# Interface mutations in a minibinder against a class II aldolase/adducin domain protein

The target is a bacterial class II aldolase/adducin N-terminal domain-containing protein.

Target sequence: MLKEKILEIGQKIAQSGMVAGTWGNISAWDSDRNGYWITPSGMDYFSLKEEDLVLLSMDNTVLEGKRKPSSELLLHGEIYKQRPDVQGIVHTHSPFATAHAVSRLPLPGIVEDLVMIAGGQVAVARYELPGTLELALSAVQALEDKNAVFLANHGLVGVGFSLAEAFKVCQVVEKSAQIHIMSRLLGEPAALSPEDIQIMRRAYQESYGQRA

Starting binder sequence: GEDFDEIIRALQELVKQLMDDGGMPKPDADALLAVLDALRDSDRELRRRERDDDDDSEERRAARRAQRQYLQNAAWMILAVLLKMLREHERNQ

Predicted structure:
Amino acid sequence: MLKEKILEIGQKIAQSGMVAGTWGNISAWDSDRNGYWITPSGMDYFSLKEEDLVLLSMDNTVLEGKRKPSSELLLHGEIYKQRPDVQGIVHTHSPFATAHAVSRLPLPGIVEDLVMIAGGQVAVARYELPGTLELALSAVQALEDKNAVFLANHGLVGVGFSLAEAFKVCQVVEKSAQIHIMSRLLGEPAALSPEDIQIMRRAYQESYGQRA
Amino acid sequence: GEDFDEIIRALQELVKQLMDDGGMPKPDADALLAVLDALRDSDRELRRRERDDDDDSEERRAARRAQRQYLQNAAWMILAVLLKMLREHERNQ
Repeated sequence: MLKEKILEIGQKIAQSGMVAGTWGNISAWDSDRNGYWITPSGMDYFSLKEEDLVLLSMDNTVLEGKRKPSSELLLHGEIYKQRPDVQGIVHTHSPFATAHAVSRLPLPGIVEDLVMIAGGQVAVARYELPGTLELALSAVQALEDKNAVFLANHGLVGVGFSLAEAFKVCQVVEKSAQIHIMSRLLGEPAALSPEDIQIMRRAYQESYGQRA
Repeated sequence: GEDFDEIIRALQELVKQLMDDGGMPKPDADALLAVLDALRDSDRELRRRERDDDDDSEERRAARRAQRQYLQNAAWMILAVLLKMLREHERNQ
């Protein structure tokens, strides 16, 4: 069930065009196991089977699985530690999000869909080497209470109360990143006020709970 | 494939021309060049997978078609905006 959902979302990510090759990784929290399932290093999403997933503890100890887990496991583990509301994490290298990451350009709250699902501006975490605890801490610091963060010179992390929501975060951020870059060329994009963002975010959270 | 590389190069040259002529601020040009690099890199990886993947299932082919369509649509949108900017810059000369 949970592992089947991870495989399903991985295939949707691959079909969306948001991941090139084996890059990117996803994870989901398992409350019964007090740990998280993560994709293995170096396998494409169409080839993954349930036995390829790796279960890690909160201390990033392998609890189950024979594959080498994603080299970015520390990033996922630290987010779950600091954000107990997060049940799913999607990390991608989609083009417009990556352009923000390499330009170290935040994505302001300029699109209603973005502020509703991500909670506001998408910040850029300070550059740190991939696979390190320093990167994980930088990402969590920049993420704050939002659901998306750019990793400088790297890519995008989306989080959510489910893996499906985390994937939707990444989709909306990529679309909004495209709009942002184009709007800067057309004129001066205007961010929504903090008050309007909060109103829309609250309405989204209340409405989503009724739809789920 | 190789046609997409040529499209990206042409777009990059147009960005540089607009920047050099004062029609686009350097930070905006740099951001757009980063997008164009990312699109090219994505297309090159897509072409590598087409050559190298041992399993060429319909699911994999469909994903590659979707990725290609996404990249092409992004390139067309960038071109449309650059042509608008070029026209505005020329009008202001």

All structures and outcomes described here are computed, and none rests on a measurement.

## Trial 1. Positions 77 and 85

The starting binder receives phenylalanine in place of Met77 and leucine in place of Met85. These methionines, both in helix 3, touch target Gln178 and Leu185, respectively. Predicted binding is much weaker, and the starting design remains the current lead. No reliable bound structure emerges. Ring-bearing or branched side chains may adapt less readily than methionine, but the two effects cannot be separated.

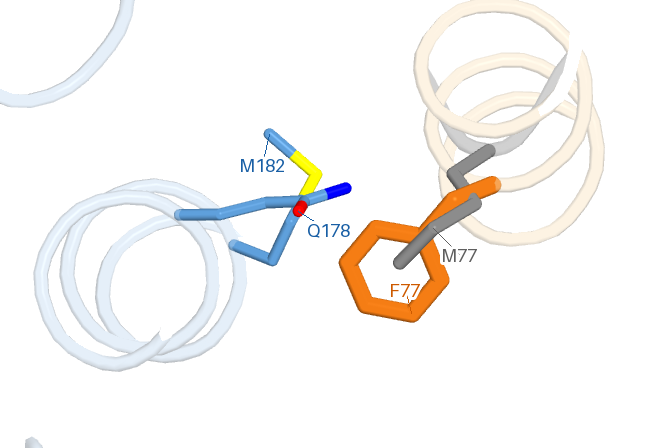
Phenylalanine (orange) in place of binder Met77 (gray), with target Gln178 and Met182 (blue). Throughout, dashed lines are the polar contacts of just the one model drawn; a bond that most other predictions lack is treated as absent in the text.

## Trial 2. Position 70

Helix 3 takes leucine in place of Tyr70, which lies against target Pro95 and Glu174 and hydrogen-bonds to the latter. Predicted affinity falls sharply. The binder's placement becomes uncertain, plausibly because leucine has neither the reach of the ring nor its hydroxyl.

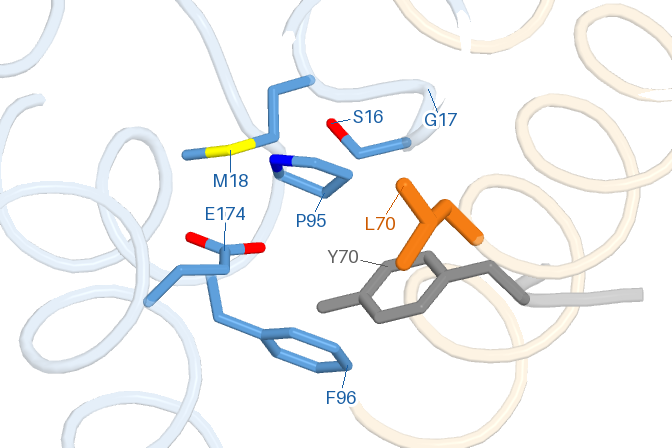
Leucine in place of binder Tyr70, with target Pro95, Phe96 and Glu174.

## Trial 3. Position 63

The mutation is glycine in place of Ala63, a helix 3 residue touching target Gln15 and Phe46. It is predicted to weaken binding greatly, and the complex cannot be modelled with confidence. Losing the methyl group probably removes a close fit and may also loosen the helix.

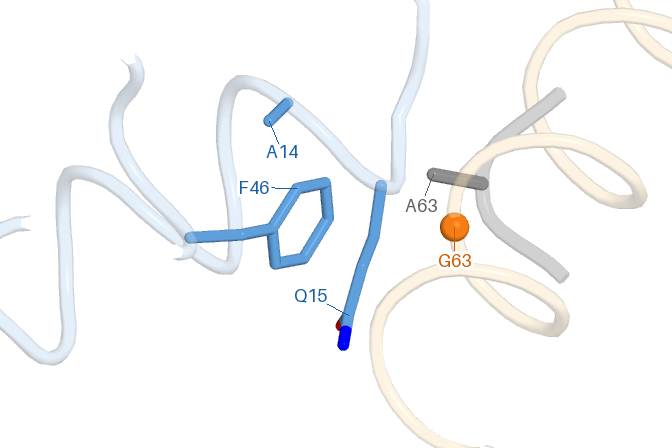
Glycine in place of binder Ala63, with target Ala14, Gln15 and Phe46.

## Trial 4. Positions 28 and 49

Helix 2 receives phenylalanine in place of Asp28 and glutamate in place of Arg49. The aspartate forms a salt bridge with target Arg184, while the arginine rests against target Gly21. The variant is far inferior by the score and has no dependable binding mode. Loss of the salt bridge is a plausible cause, although the charge reversal at position 49 could contribute.

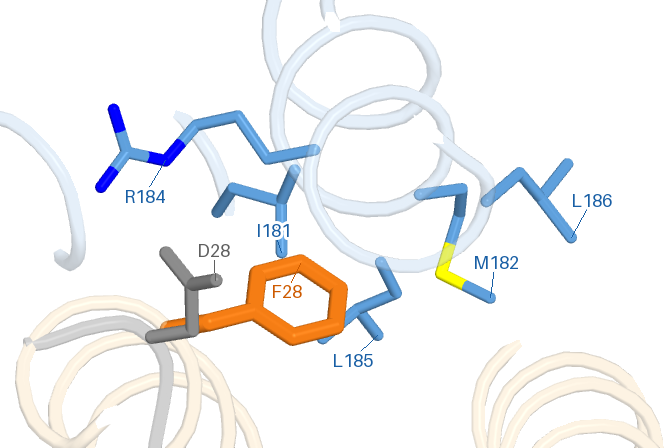
Phenylalanine in place of binder Asp28, overlaid on the earlier design's pose, with target Arg184 and Leu185.

## Trial 5. Position 60

This trial puts glutamine in place of Arg60 in helix 3. On the target, the arginine forms a salt bridge with Asp44, lies against Phe46 and hydrogen-bonds to Ser47. Predicted binding is weaker. The new contacts are uncertain, but a shorter, neutral side chain cannot keep the charge pairing, which likely matters here.

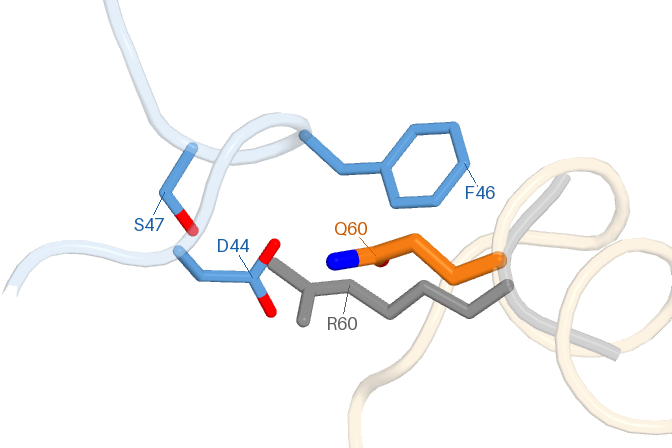
Glutamine in place of binder Arg60, with target Asp44, Phe46 and Ser47.

## Trial 6. Position 63

The binder carries valine in place of Ala63, the neighbor of target Gln15 and Phe46. Predicted affinity falls steeply, and no trustworthy complex results. Together with the glycine result, this suggests a space that suits a methyl group but is too tight for a branched side chain.

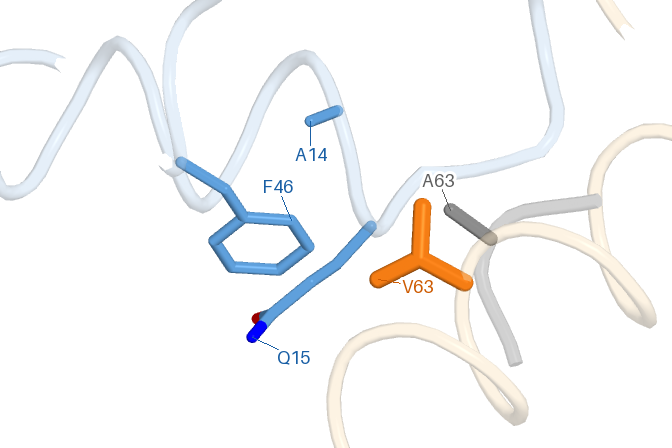
Valine in place of binder Ala63, with target Ala14, Gln15 and Phe46.

## Trial 7. Positions 32 and 74

Phenylalanine in place of Leu32 is combined with glycine in place of Ala74. The leucine meets target Leu185 from helix 2, and the alanine meets target Phe96 from helix 3. The pair is predicted to weaken binding substantially, leaving the binder's position in doubt. Crowding by the ring, lost packing at the glycine, or both could be responsible.

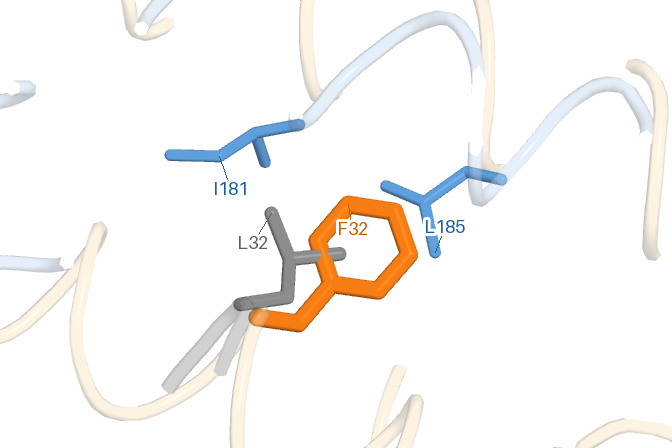
Phenylalanine in place of binder Leu32, with target Ile181 and Leu185.

## Trial 8. Position 70

Here the binder has tryptophan in place of Tyr70, the partner of target Pro95 and Glu174. Predicted binding is far weaker. No contacts can be assigned reliably, but aromatic character alone seems insufficient: the indole is bulkier and holds its hydrogen-bond donor in a different position.

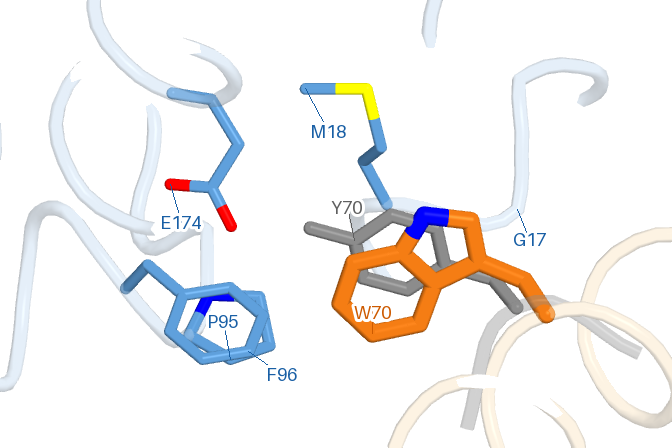
Tryptophan in place of binder Tyr70, with target Gly17, Pro95 and Glu174.

## Trial 9. Position 49

Helix 2 takes glutamine in place of Arg49, which contacts Gly21 in a target loop. Predicted affinity rises, and this variant replaces the starting design as the current lead. The glutamine only grazes target Ala20 and Gly21, so the contacts do not explain the gain.

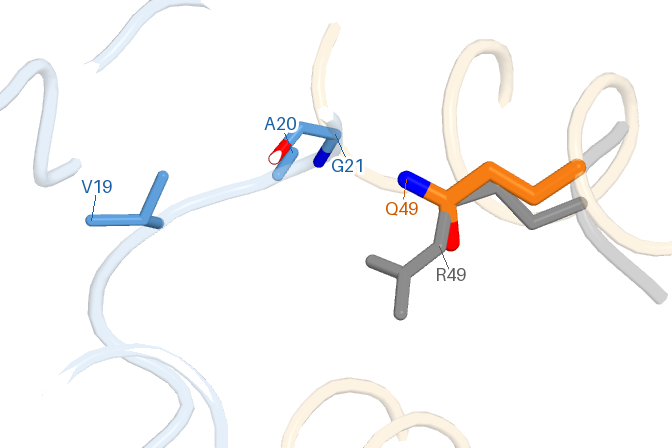
Glutamine in place of binder Arg49, with target Val19, Ala20 and Gly21.

## Trial 10. Position 45

The current lead receives tyrosine in place of Glu45, a helix 2 residue lying against target Ala20 and Trp23. The result is inferior by the score. The new ring touches target Ala20 and Gly21 but not Trp23, and binder Tyr70 loses its packing against target Glu174. The added bulk may shift the binder unfavorably.

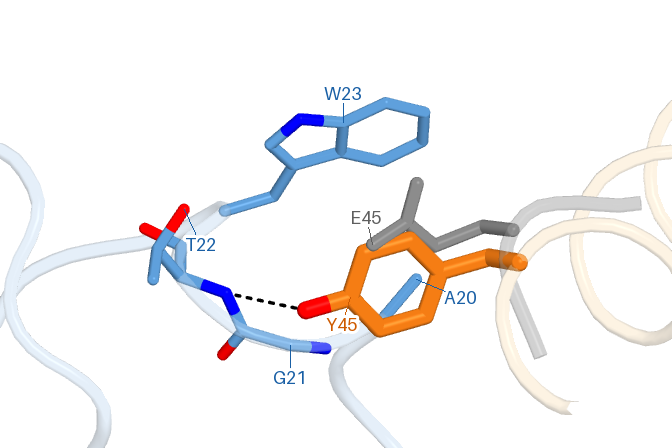
Tyrosine in place of binder Glu45, with target Ala20, Gly21 and Trp23.

## Trial 11. Position 31

The mutation is valine in place of Ala31, which scarcely reaches target Ala99 and Ser103 from helix 2. Predicted binding is stronger, and Val31 joins Gln49 in the current lead. The valine sits against target Leu105 and Ile181, probably filling hydrophobic space that alanine leaves open.

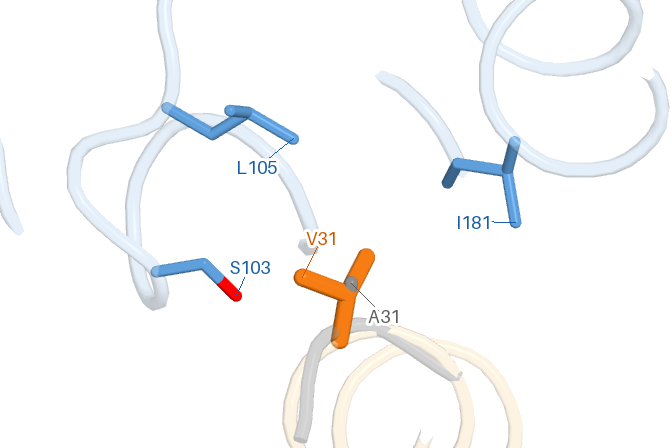
Valine in place of binder Ala31, with target Ser103, Leu105 and Ile181.

## Trial 12. Position 34

One turn along helix 2, the binder takes isoleucine in place of Ala34, which touches target Ala99. Predicted affinity falls markedly. The isoleucine keeps that contact and adds target Val102, but binder Val31 parts from target Leu105. The larger side chain may act as a wedge, gaining contact at its neighbor's expense.

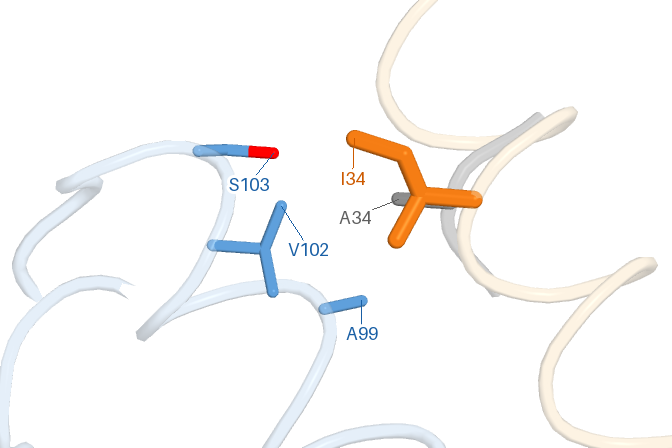
Isoleucine in place of binder Ala34, with target Ala99, Val102 and Ser103.

## Trial 13. Position 59

This trial puts proline in place of Glu59, which meets target Phe46 near the start of helix 3. The mutation is predicted to strengthen binding and is carried forward. Proline touches the same residue. Its nonpolar ring may suit the aromatic surface better than a charged side chain does, and proline is often well tolerated in a helix's first turn.

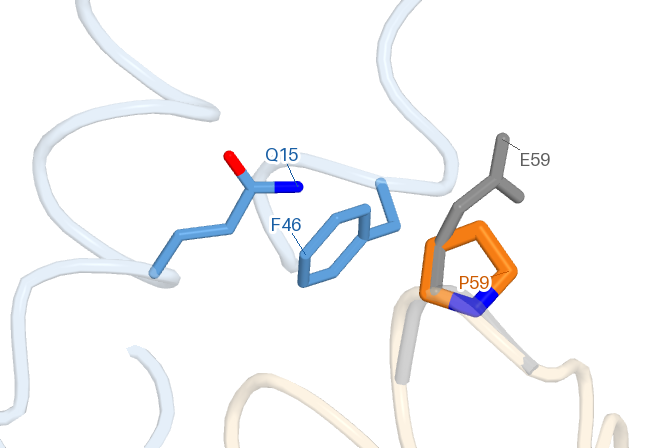
Proline in place of binder Glu59, with target Gln15 and Phe46.

## Trial 14. Position 70

The binder receives methionine in place of Tyr70, which now contacts target Gly17, Pro95 and Glu174 and retains its hydrogen bond. Predicted binding is much weaker. Methionine merely brushes target Ser16, and binder Pro59 loses contact with target Phe46. A new hydrogen bond from binder Gln67 to the backbone of target Ala14 apparently cannot compensate.

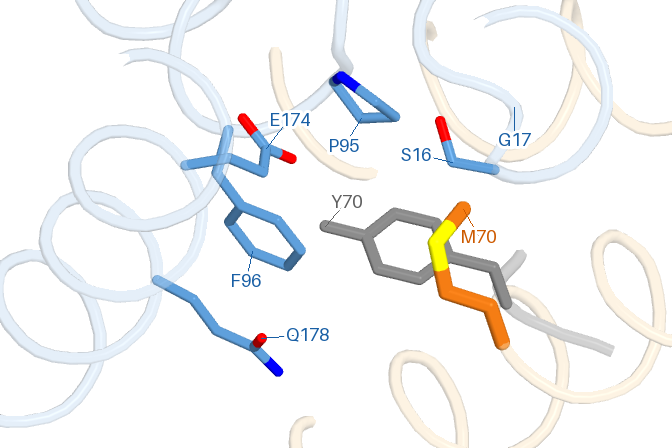
Methionine in place of binder Tyr70, with target Ser16, Pro95 and Glu174.

## Trial 15. Position 70

With serine in place of Tyr70, the residue contacting target Gly17, Pro95 and Glu174 is varied again. The variant is far inferior by the score, and its bound geometry is unreliable. Serine's hydroxyl probably lies too near the backbone to serve. The substitutions here together suggest a need for both tyrosine's ring and the hydroxyl at its tip.

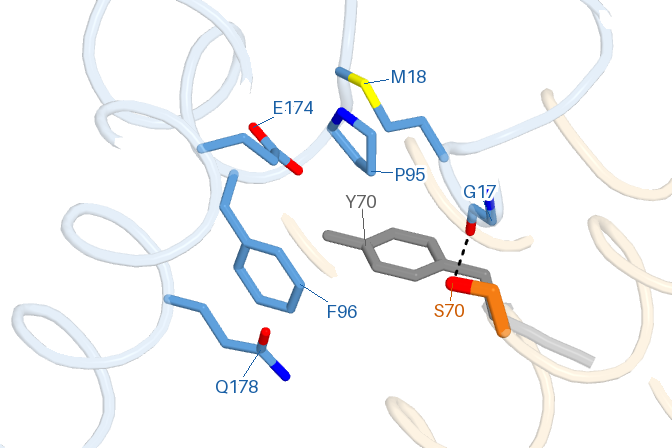
Serine in place of binder Tyr70, with target Gly17, Pro95 and Glu174.

## Trial 16. Positions 35 and 38

Helix 2 takes leucine in place of Val35 and isoleucine in place of Ala38. The valine touches target Phe96, Ala99 and Ile181, and the alanine touches target Pro95 and Thr98. Predicted affinity rises, and both mutations enter the current lead.

The leucine exchanges target Ile181 for Pro95, while the isoleucine adds target Ala99. Elsewhere, binder Gln67 and Met77 gain packing against target Val19 and Phe96, respectively, while binder Ala34 and Glu45 lose target Ala99 and Ala20. Fuller coverage of this largely nonpolar target helix is the likely benefit, though neither mutation can be credited alone.

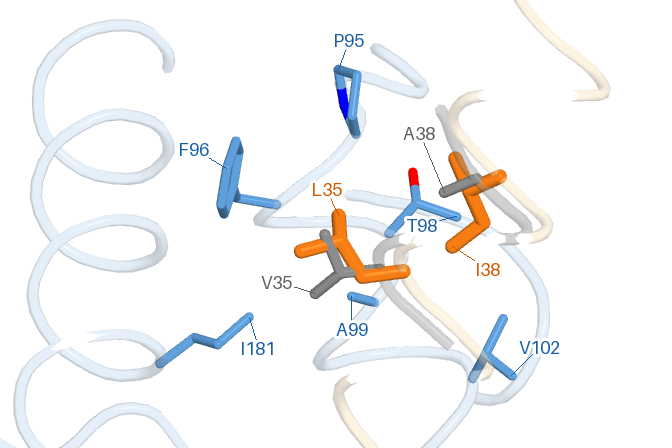
Leucine in place of binder Val35 and isoleucine in place of binder Ala38, with target Pro95, Phe96, Thr98 and Ala99.

## Trial 17. Position 35

The mutation is glutamate in place of Leu35, which rests against target Pro95, Phe96 and Ala99. It is predicted to weaken binding greatly and is not kept. Glutamate touches the same residues, but binder Met77 loses target Phe96. Burying a charge against this nonpolar patch probably costs hydration without supplying a partner.

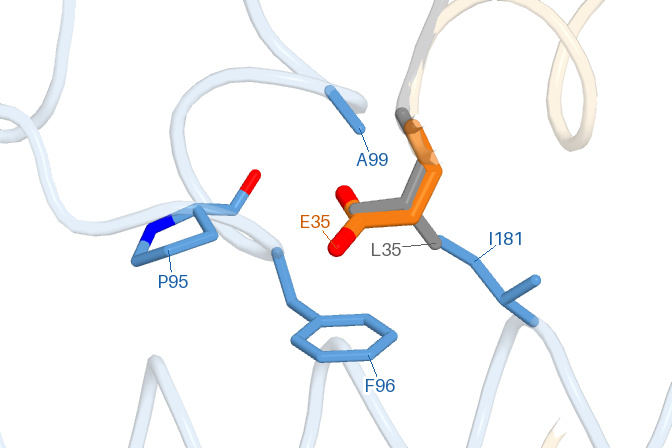
Glutamate in place of binder Leu35, with target Pro95, Phe96 and Ala99.

## The final design and what the target favors

The best design combines Val31, Leu35, Ile38, Gln49 and Pro59. Its predicted binding is much stronger than that of the starting design, and its interface is modelled with confidence.

Final binder sequence: GEDFDEIIRALQELVKQLMDDGGMPKPDADVLLALLDILRDSDRELRRQERDDDDDSEPRRAARRAQRQYLQNAAWMILAVLLKMLREHERNQ

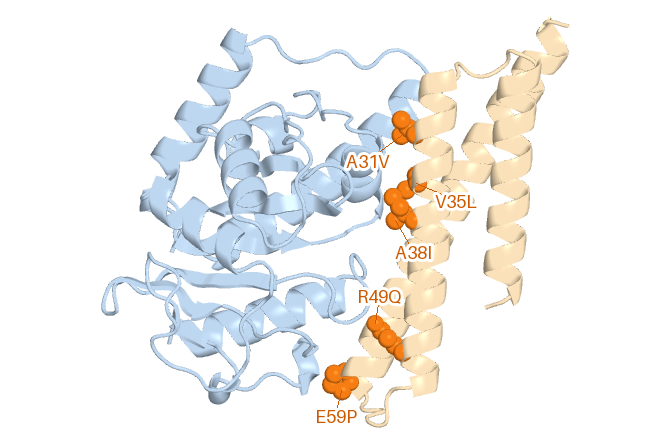
The final complex, with the target pale blue, the binder pale orange and side chains that differ from the start as orange spheres.

The predictions favor a binder with aliphatic side chains at positions 31, 35 and 38, covering the target surface around Pro95, Phe96, Ala99, Leu105 and Ile181. On helix 3, they favor Tyr70 for its packing and hydrogen bond to target Glu174, Arg60 opposite target Asp44, and Pro59 and Ala63 against target Phe46. Glutamine is preferred to arginine at binder position 49, for reasons that remain unclear.

Binder Asp28, paired with target Arg184, appears worth keeping, as do the nonpolar binder residues Leu32, Ala74, Met77 and Met85, although each is tested only in a double mutation. In the binder, the predictions disfavor replacing Tyr70, neutralizing Arg60, shrinking or enlarging Ala63, adding bulk at positions 34 or 45, and placing a negative charge at position 35.